# Nanobody design against an anti-sigma factor antagonist

The target is an anti-sigma factor antagonist from Planosporangium; the sequence used may be one domain of it.

Target sequence: MTMQRIQLFVPEFVPEPLAIDTASDLAGTIRVRVSGEVDLATIDPLVEALAAAVAQRPDLVEVDLADVPFMDSTGVNALVRAHHAAARAGCRLRVVRPHRLVYQVLRTCGLLATLGL

Starting design, a nanobody numbered sequentially from its first residue: QVQLQESGGGLVQPGGSLRLSCAASGSTSNILVMGWYRQAPGKQREQVATISRYGTIYYADSVKGRFTISRDNAKNTVYLQMNSLKPEDTAVYYCNARIMVGLFSTEDSWGQGTQVTVSS

Modelled complex:
């Protein structure tokens, strides 16, 4: 009988990672489509994707939140920081298609005009 | 630290082609974007083409349809295929890498540049 070592797995909470789809169009817009819940546990892929989009210096970065049912203050901060980074790099950043709750958070924070909503 | 090695420049007649290569070495895991810039005498350096770690490609309007950027991840190398070259494409071409060093903070690494001359 071949001895096989079985490692015991200790279950850890692993949040569903964000799904990120980035594409560019012929007009030079980079669209970052985000799917999933945005919070401290999931934020790193979003920050990297936004940083990469801004680092390409397109005329416009669009952040598509249609599949983001929830965003906390960590996510809002990332969007504000990405907006400022885009401005320093000479490009615009805007949010499109936020869910009602995300829209209301952005409105309450006074960020609608800043994020192009 | 990231080091960039360019190759492939030279003299070519109008309508000709060249292929530039740029190999990245060192601490390459934080590279967000690689690409090509060019600077003609008396002009500011301008972006030509970039490719992100997610595969998103950007071209300057002046080169769309004539230039193609591509990447070989196994070699940490980006290529610029330049077709239908014009005298206006004459410049020093620089490889660039944008490296993430903090939250929405990047640093540039630059190659030494390679001369491309399009002349009769």
């Amino acid at each position: 009988m071949t001895m096989q070592r079985i490692q015991l797995f200790v279950p850890e909470f692993v949040p569903e990672p964000l799904a990120i789809d980035t594409a560019s169009d012929l007009a030079g817009t980079i669209r970052v489509r985000v799917s999933g819940e945005v919070d401290l546990a999931t934020i790193d892929p979003l920050v990297e994707a936004l940083a990469a989009a801004v680092a390409q210096r397109p005329d416009l970065v669009e952040v598509d939140l249609a599949d983001v049912p929830f965003m906390d203050s960590t996510g809002v901060n990332a969007l504000v920081r990405a907006h400022h980074a885009a401005a320093r790099a000479g490009c615009r950043l805007r949010v499109v298609r936020p869910h009602r709750l995300v829209y209301q958070v952005l409105r309450t924070c006074g960020l609608l005009a800043t994020l192009g909503l | 630290q990231v080091q960039l090695q360019e190759s492939g420049g030279g003299l070519v007649q109008p309508g000709g082609s060249l292929r530039l290569s740029c190999a990245a070495s060192g601490s390459t895991s934080n590279i967000l974007v690689m690409g090509w810039y060019r600077q003609a005498p008396g002009k500011q350096r301008e972006q030509v083409a970039t490719i992100s770690r997610y595969g998103t490609i950007y071209y300057a309007d002046s080169v769309k349809g004539r230039f193609t950027i591509s990447r070989d991840n196994a070699k940490n190398t980006v290529y610029l295929q330049m077709n239908s070259l014009k005298p206006e494409d004459t410049a020093v071409y620089y490889c660039n890498a944008r490296i993430m060093v903090g939250l929405f903070s990047t640093e540039d690494s630059w190659g030494q540049g390679t001369q491309v001359t399009v002349s009769s």

Every structure and outcome below was computed by a structure prediction model, and none has been tested in the laboratory.

## 1. V33A + F104Y

This pair of replacements, one in CDR1 and one in CDR3, was predicted to be very harmful, so the starting design remained the best design so far. The binder's Val33 had rested against the target's Ala55 and Gln56, and Ala33 kept only a trace of that contact. Tyr104 held all of Phe104's contacts (Val47, Leu50, Ala51, Arg81, Ala82 and Ala85) and added a hydrogen bond to the backbone of Ala78. The smaller side chain at 33 probably cost some apolar contact, though that hardly accounts for so large a drop.

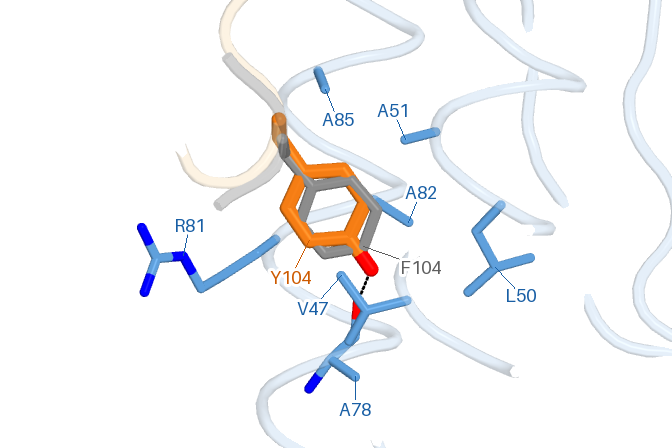
Close-up of F104Y near target residues Val47, Leu50, Ala51, Ala78, Arg81, Ala82 and Ala85, with the old side chain in gray, the new one in orange and the target in blue. Dashes in these pictures mark polar contacts in a single prediction; the description keeps to bonds found in a majority of the models.

## 2. V33G + F104Y

Again the prediction was very harmful, and the starting design stayed in place. The same two binder positions were involved, but this time the model settled on no reliable pose, so there were no new contacts to compare. Glycine has no side chain to replace Val33 beside Ala55 and Gln56, which may have contributed. Tyr104's share remained unknown.

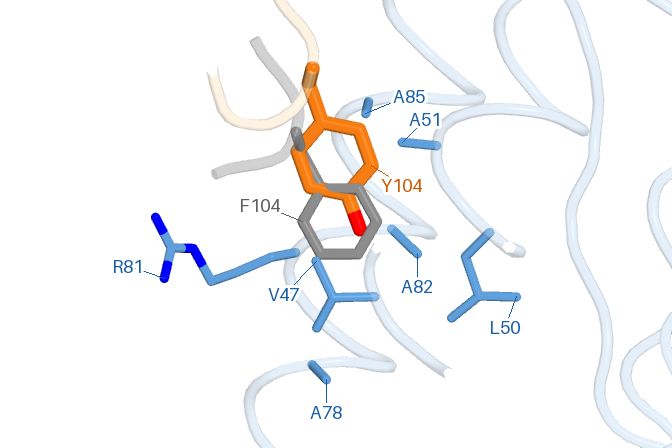
Close-up of F104Y near target residues Val47, Leu50, Ala51, Ala78, Arg81, Ala82 and Ala85.

## 3. S52D + F104T

Together, these CDR2 and CDR3 replacements were predicted to be very harmful and were not kept. Ser52 had touched the target's Gln56, while Phe104 had covered the largely apolar patch from Val47 to Ala85. No trustworthy pose came back for the variant. Threonine is smaller than phenylalanine, more polar and not aromatic, so it would likely have covered that patch poorly; the effect of Asp52 could not be separated.

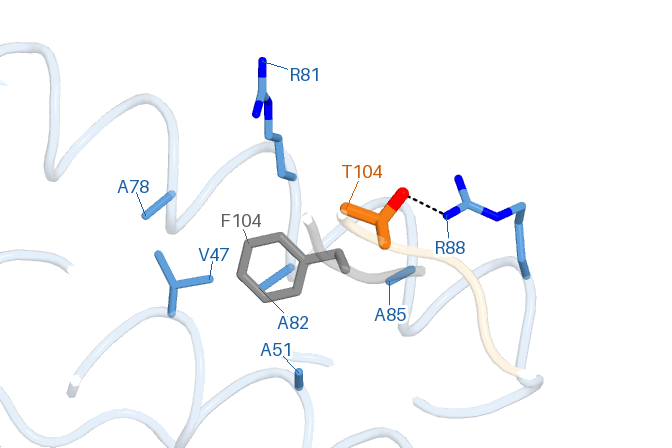
Close-up of F104T near target residues Val47, Ala51, Ala78, Arg81, Ala82, Ala85 and Arg88.

## 4. V33H + T50N

Very harmful was the prediction here too, and the best design so far did not change. Val33 had lain against Ala55 and Gln56, and Thr50, in CDR2, had made a hydrogen bond to Gln56. With no dependable pose, the fate of both contacts was unclear. Histidine is larger and more polar than valine, and may have suited the space beside Ala55 less well. Asparagine can also form hydrogen bonds, so lost bonding ability does not explain the result.

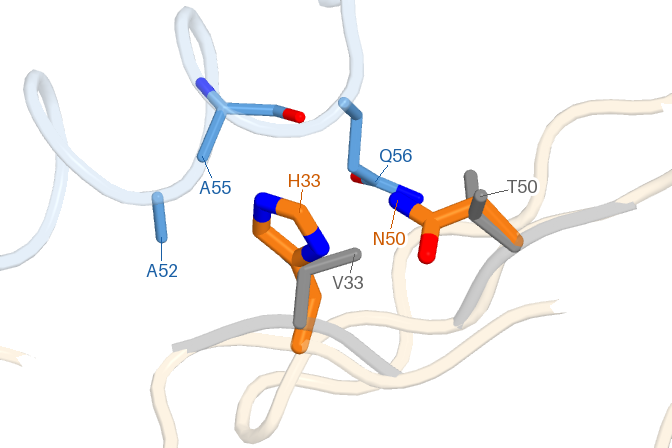
Close-up of V33H + T50N, laid onto the earlier design's pose, near target residues Ala52, Ala55 and Gln56.

## 5. T50K + F104R

Putting two positive charges into the binder was predicted to be very harmful, and neither was carried forward. Thr50 had bonded to Gln56, and Phe104 had sat among the target's alanines, Val47, Leu50 and Arg81. The model found no convincing arrangement for the variant. A charged Arg104 would be a poor match for an apolar patch that also has Arg81 beside it, which is a likely but unproven reason.

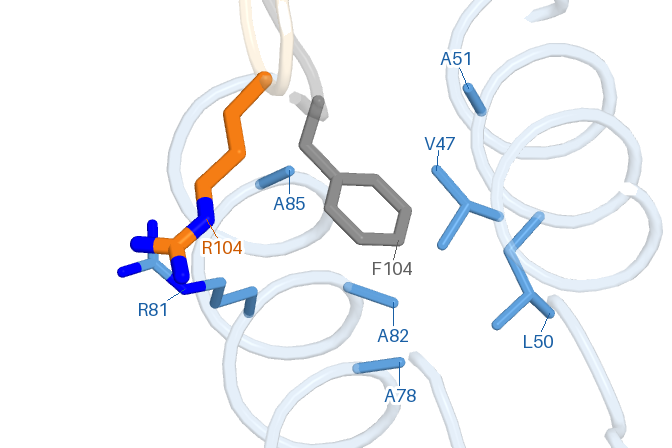
Close-up of F104R, laid onto the earlier design's pose, near target residues Val47, Leu50, Ala51, Ala78, Arg81, Ala82 and Ala85.

## 6. T50S + R98W

This step was predicted to be very harmful, leaving the starting design as the reference. In CDR3, Arg98 had made a hydrogen bond to the backbone of Ala55 and touched Ala55 and Arg57, although its charge lay close to the like charge of Arg57. The variant gave no reliable pose. Serine keeps the hydroxyl group of Thr50, so the bulk of Trp98 may have been the larger problem, but no variant tested it alone.

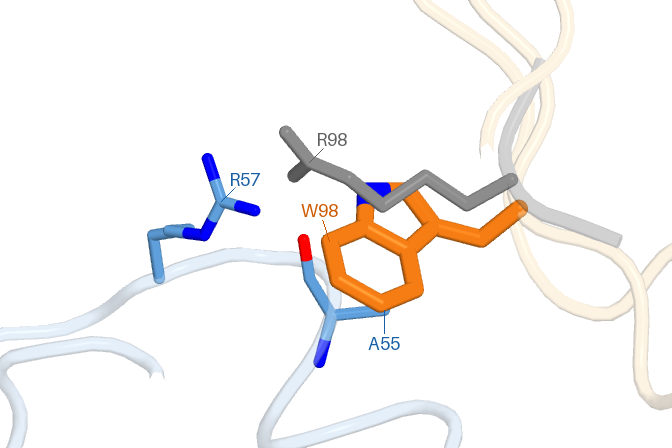
Close-up of R98W near target residues Ala55 and Arg57.

## 7. V33Y + R98W

A very harmful outcome was predicted for this pair, and it was set aside. Val33 had met Ala55 and Gln56, and Arg98 had met Ala55 and Arg57, so both replacements fell around the same part of the target. No pose could be trusted. Two large aromatic side chains may have been too much bulk for this area, though the two effects could not be told apart.

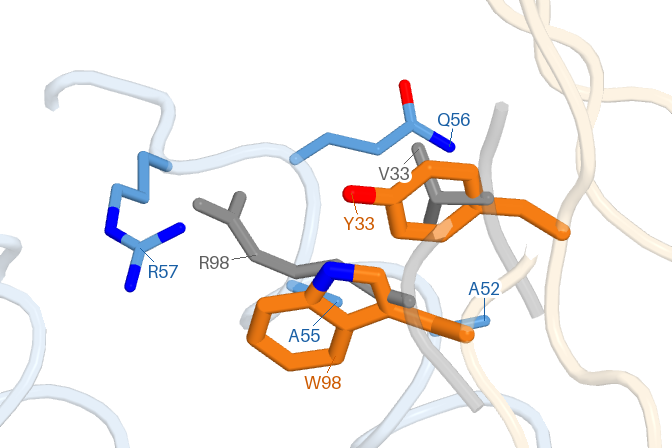
Close-up of V33Y + R98W near target residues Ala52, Ala55, Gln56 and Arg57.

## 8. T50Y + F104T

The combination was predicted to be very harmful, so the starting design was retained. Thr50's hydrogen bond to Gln56 and Phe104's broad apolar contact were both put at risk, and the model offered no reliable pose to show what replaced them. As in step 3, Thr104 would probably have covered less of the apolar patch than phenylalanine. Whether Tyr50 also did damage was unclear.

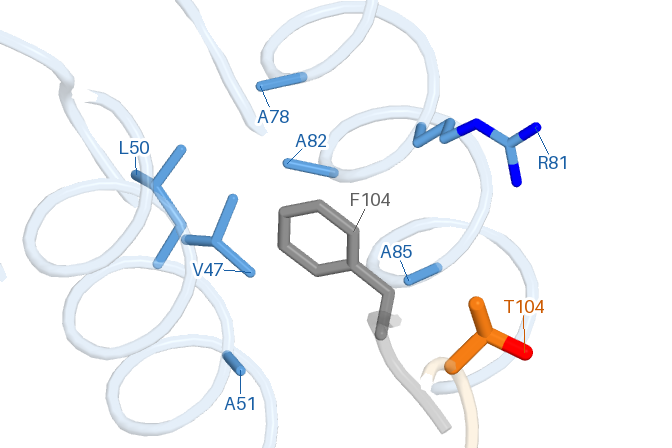
Close-up of F104T, laid onto the earlier design's pose, near target residues Val47, Leu50, Ala51, Ala78, Arg81, Ala82 and Ala85.

## 9. L32M + R98W

Here too the model predicted a very harmful effect, and neither replacement was adopted. Leu32, in CDR1, had rested on Ala51 and Ala52, while Arg98 had bonded to the backbone of Ala55. The variant's pose was not dependable. Methionine is apolar like leucine, so the bulky Trp98 was the more obvious suspect, but the pair was only tested together.

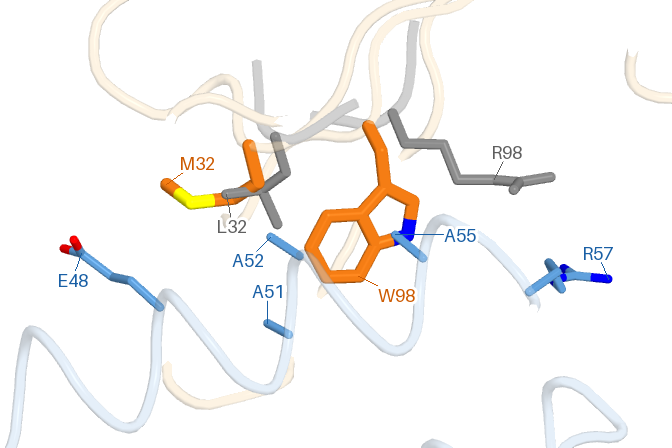
Close-up of L32M + R98W near target residues Glu48, Ala51, Ala52, Ala55 and Arg57.

## 10. L103R + F104G

These neighboring CDR3 replacements were predicted to be harmful, though less severely than those before, and the starting design stayed the best. Leu103 had touched Arg81; Arg103 lay against Val47 instead. Gly104 kept only faint contact with Val47 and Ala51. Elsewhere, Thr56 gained contact with Gln56, but Tyr58 lost Gly28 and Lys64 lost its hydrogen bond to the backbone of Leu26. The missing aromatic side chain at 104 is a likely cause.

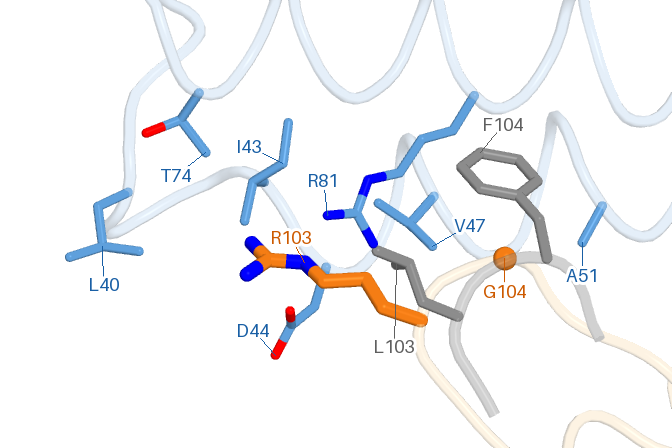
Close-up of L103R + F104G near target residues Leu40, Ile43, Asp44, Val47, Ala51, Thr74 and Arg81.

## 11. V33F + Y58F

The prediction was very harmful, and the best design so far was left as it was. Val33 had touched Ala55 and Gln56, and Tyr58, in CDR2, had covered Gly28. No reliable pose emerged. Phe58 differs from tyrosine only by a missing hydroxyl, whereas Phe33 is much larger than valine and may not have fitted; this remains a guess.

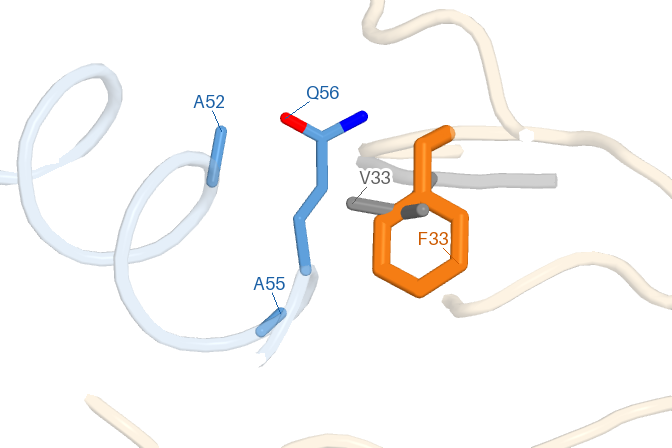
Close-up of V33F near target residues Ala52, Ala55 and Gln56.

## 12. I57T + R98S

This pair was predicted to be helpful, and it became the best design so far. Thr57 kept the backbone hydrogen bond to Ser24 that Ile57 had made. Ser98 gave up nearly all of Arg98's contacts, leaving a light touch on Ala55. Thr56 gained a hydrogen bond to the backbone of Thr22, while Ser52 lost contact with Gln56. Removing a positive charge from beside Arg57 probably helped, but the share of each replacement is unknown.

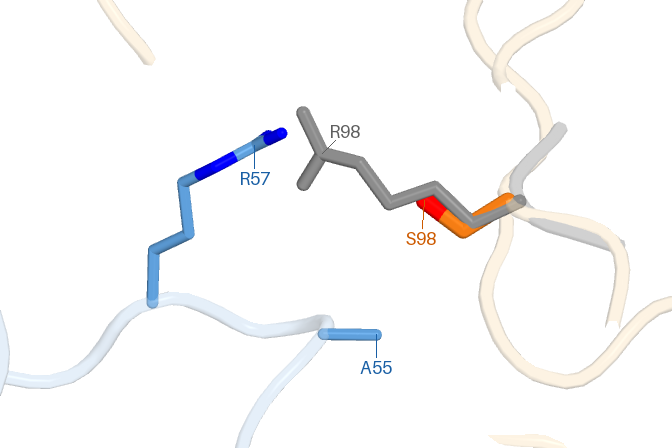
Close-up of R98S near target residues Ala55 and Arg57.

## 13. T56N + L103K

Predicted to be harmless, this pair made about no difference, and the design from step 12 was kept. Asn56 still touched Thr22 and Ala23 and kept its backbone hydrogen bond to Gln56. It exchanged the bond to the backbone of Thr22 for bonds to the backbone of Ser24 and to Ser24 and Gln56. Lys103 stayed against Val47 and made a backbone hydrogen bond to Arg81. Gains and losses may simply have balanced.

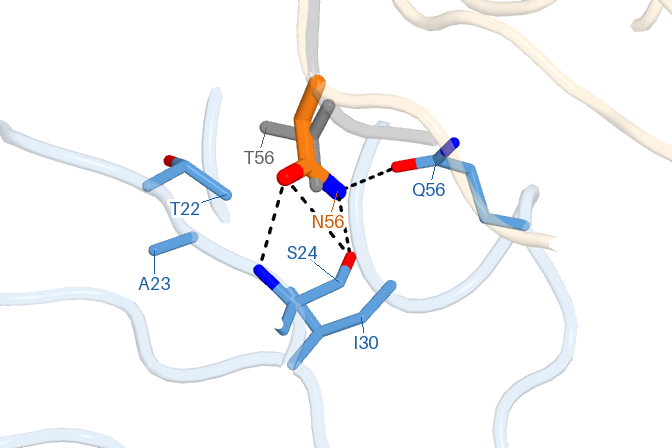
Close-up of T56N near target residues Thr22, Ala23, Ser24, Ile30 and Gln56.

## 14. L32N + T50M

Both replacements were dropped after a very harmful prediction. In the best design so far, Leu32 lay against Glu48, Ala51 and Ala52, and Thr50 bonded to Gln56. The model gave no trustworthy pose for the variant. Polar Asn32 is a weaker match for the two alanines, and Met50 cannot replace threonine's side-chain hydrogen bond; either could have contributed.

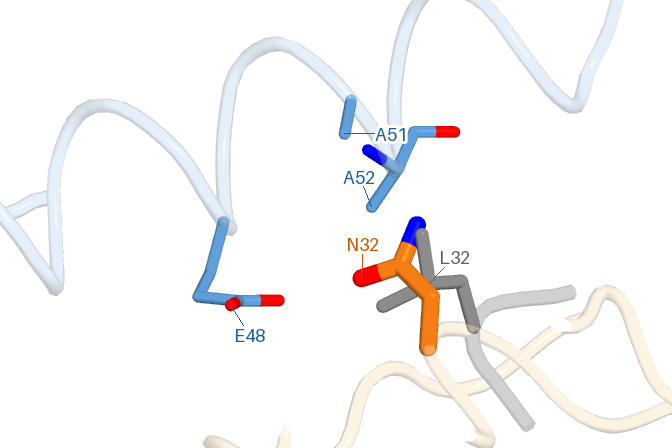
Close-up of L32N near target residues Glu48, Ala51 and Ala52.

## 15. T50W + Y58Q

The model judged this pair very harmful, and the step 12 design stayed the best. Thr50 had bonded to Gln56, and Tyr58 had touched Gly28 and Pro58. Without a reliable pose, the replacements' own contacts could not be read. Tryptophan is far larger than threonine and may not have fitted at 50, though Gln58 could have been at fault as well.

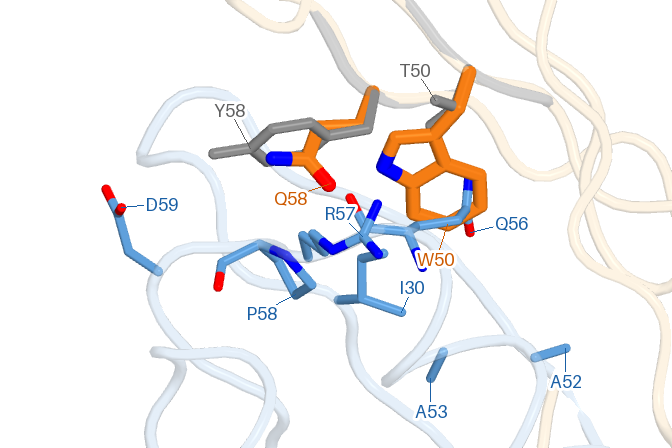
Close-up of T50W + Y58Q, laid onto the earlier design's pose, near target residues Ile30, Ala52, Ala53, Gln56, Arg57, Pro58 and Asp59.

## 16. T50I + D108V

With a very harmful prediction, this step also left the best design so far unchanged. Thr50 had made its hydrogen bond to Gln56, and Asp108, in CDR3, had formed a salt bridge with Arg57. The variant had no dependable pose. Neither isoleucine nor valine has a polar side chain, so both links would be lost, a plausible reason for the drop.

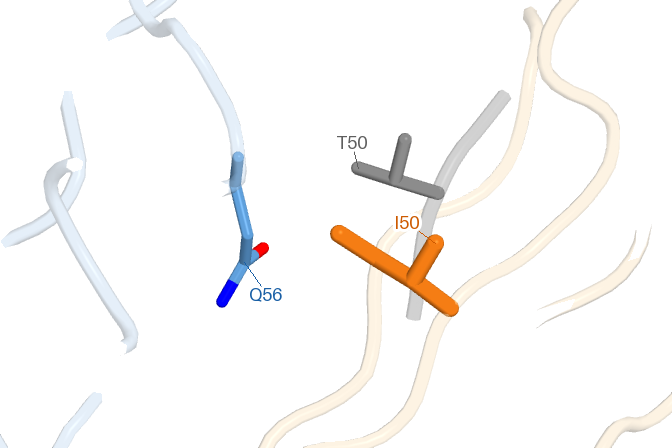
Close-up of T50I near target residue Gln56.

## 17. T57A + L103Y

Joined together, these replacements were predicted to be helpful, and the variant became the best design so far. Ala57 preserved the backbone hydrogen bond to Ser24. Tyr103 kept Leu103's contacts with Val47 and Arg81 and added a hydrogen bond to Asn77, although Phe104 lost a backbone hydrogen bond to Arg88. Tyrosine's mix of aromatic and polar character probably suited this spot, but Ala57's contribution was not isolated.

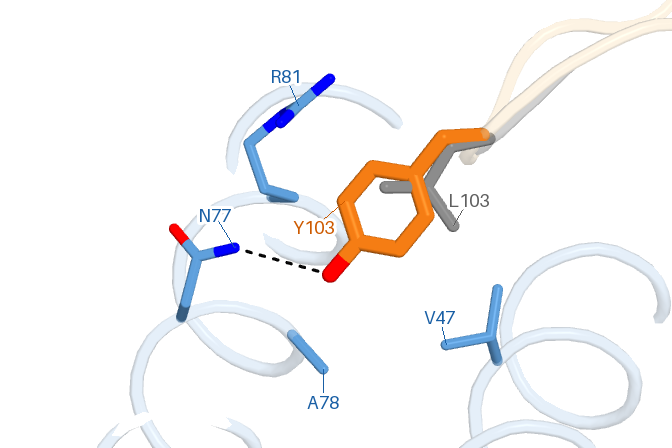
Close-up of L103Y near target residues Val47, Asn77, Ala78 and Arg81.

## Final design

The variant from step 17 was the overall best, predicted to be far better than the starting design. It carried I57A + R98S + L103Y, and its modelled interface was confident.

Final design: QVQLQESGGGLVQPGGSLRLSCAASGSTSNILVMGWYRQAPGKQREQVATISRYGTAYYADSVKGRFTISRDNAKNTVYLQMNSLKPEDTAVYYCNASIMVGYFSTEDSWGQGTQVTVSS

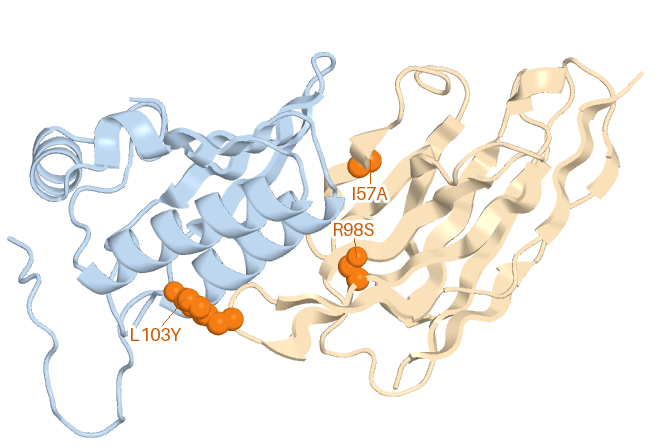
The whole final complex, with the target in pale blue, the binder in pale orange and the side chains that differ from the start as orange spheres.

## What this target wants from a binder

The predictions favor a large, apolar aromatic at binder position 104, facing Val47, Leu50, Ala51 and the alanines around Arg81. Every replacement of Phe104 scored worse, though always alongside another change. Position 103, next to it, was more tolerant: lysine came out neutral and tyrosine favorable in their pairs, with tyrosine able to reach Asn77.

Near Ala51, Ala52, Ala55 and Gln56, they favor keeping Leu32, Val33 and Thr50. Smaller, larger and more polar side chains all failed at 33, and even serine failed at 50, but no such change was tested alone. Tyr58 also looks worth keeping, with the same doubt.

Around Arg57, a small, uncharged residue at 98 is favored over arginine or bulky tryptophan, and the negative charge of Asp108 appears useful. At 57, the contact comes from the backbone, so a small side chain is enough. Position 56 accepted either threonine or asparagine, both able to bond with the strand from Thr22 to Ser24.

The things to avoid are positive charge at 98 or 104, lost aromatic bulk at 104, and tryptophan at 98. Each remains a prediction until binding is measured.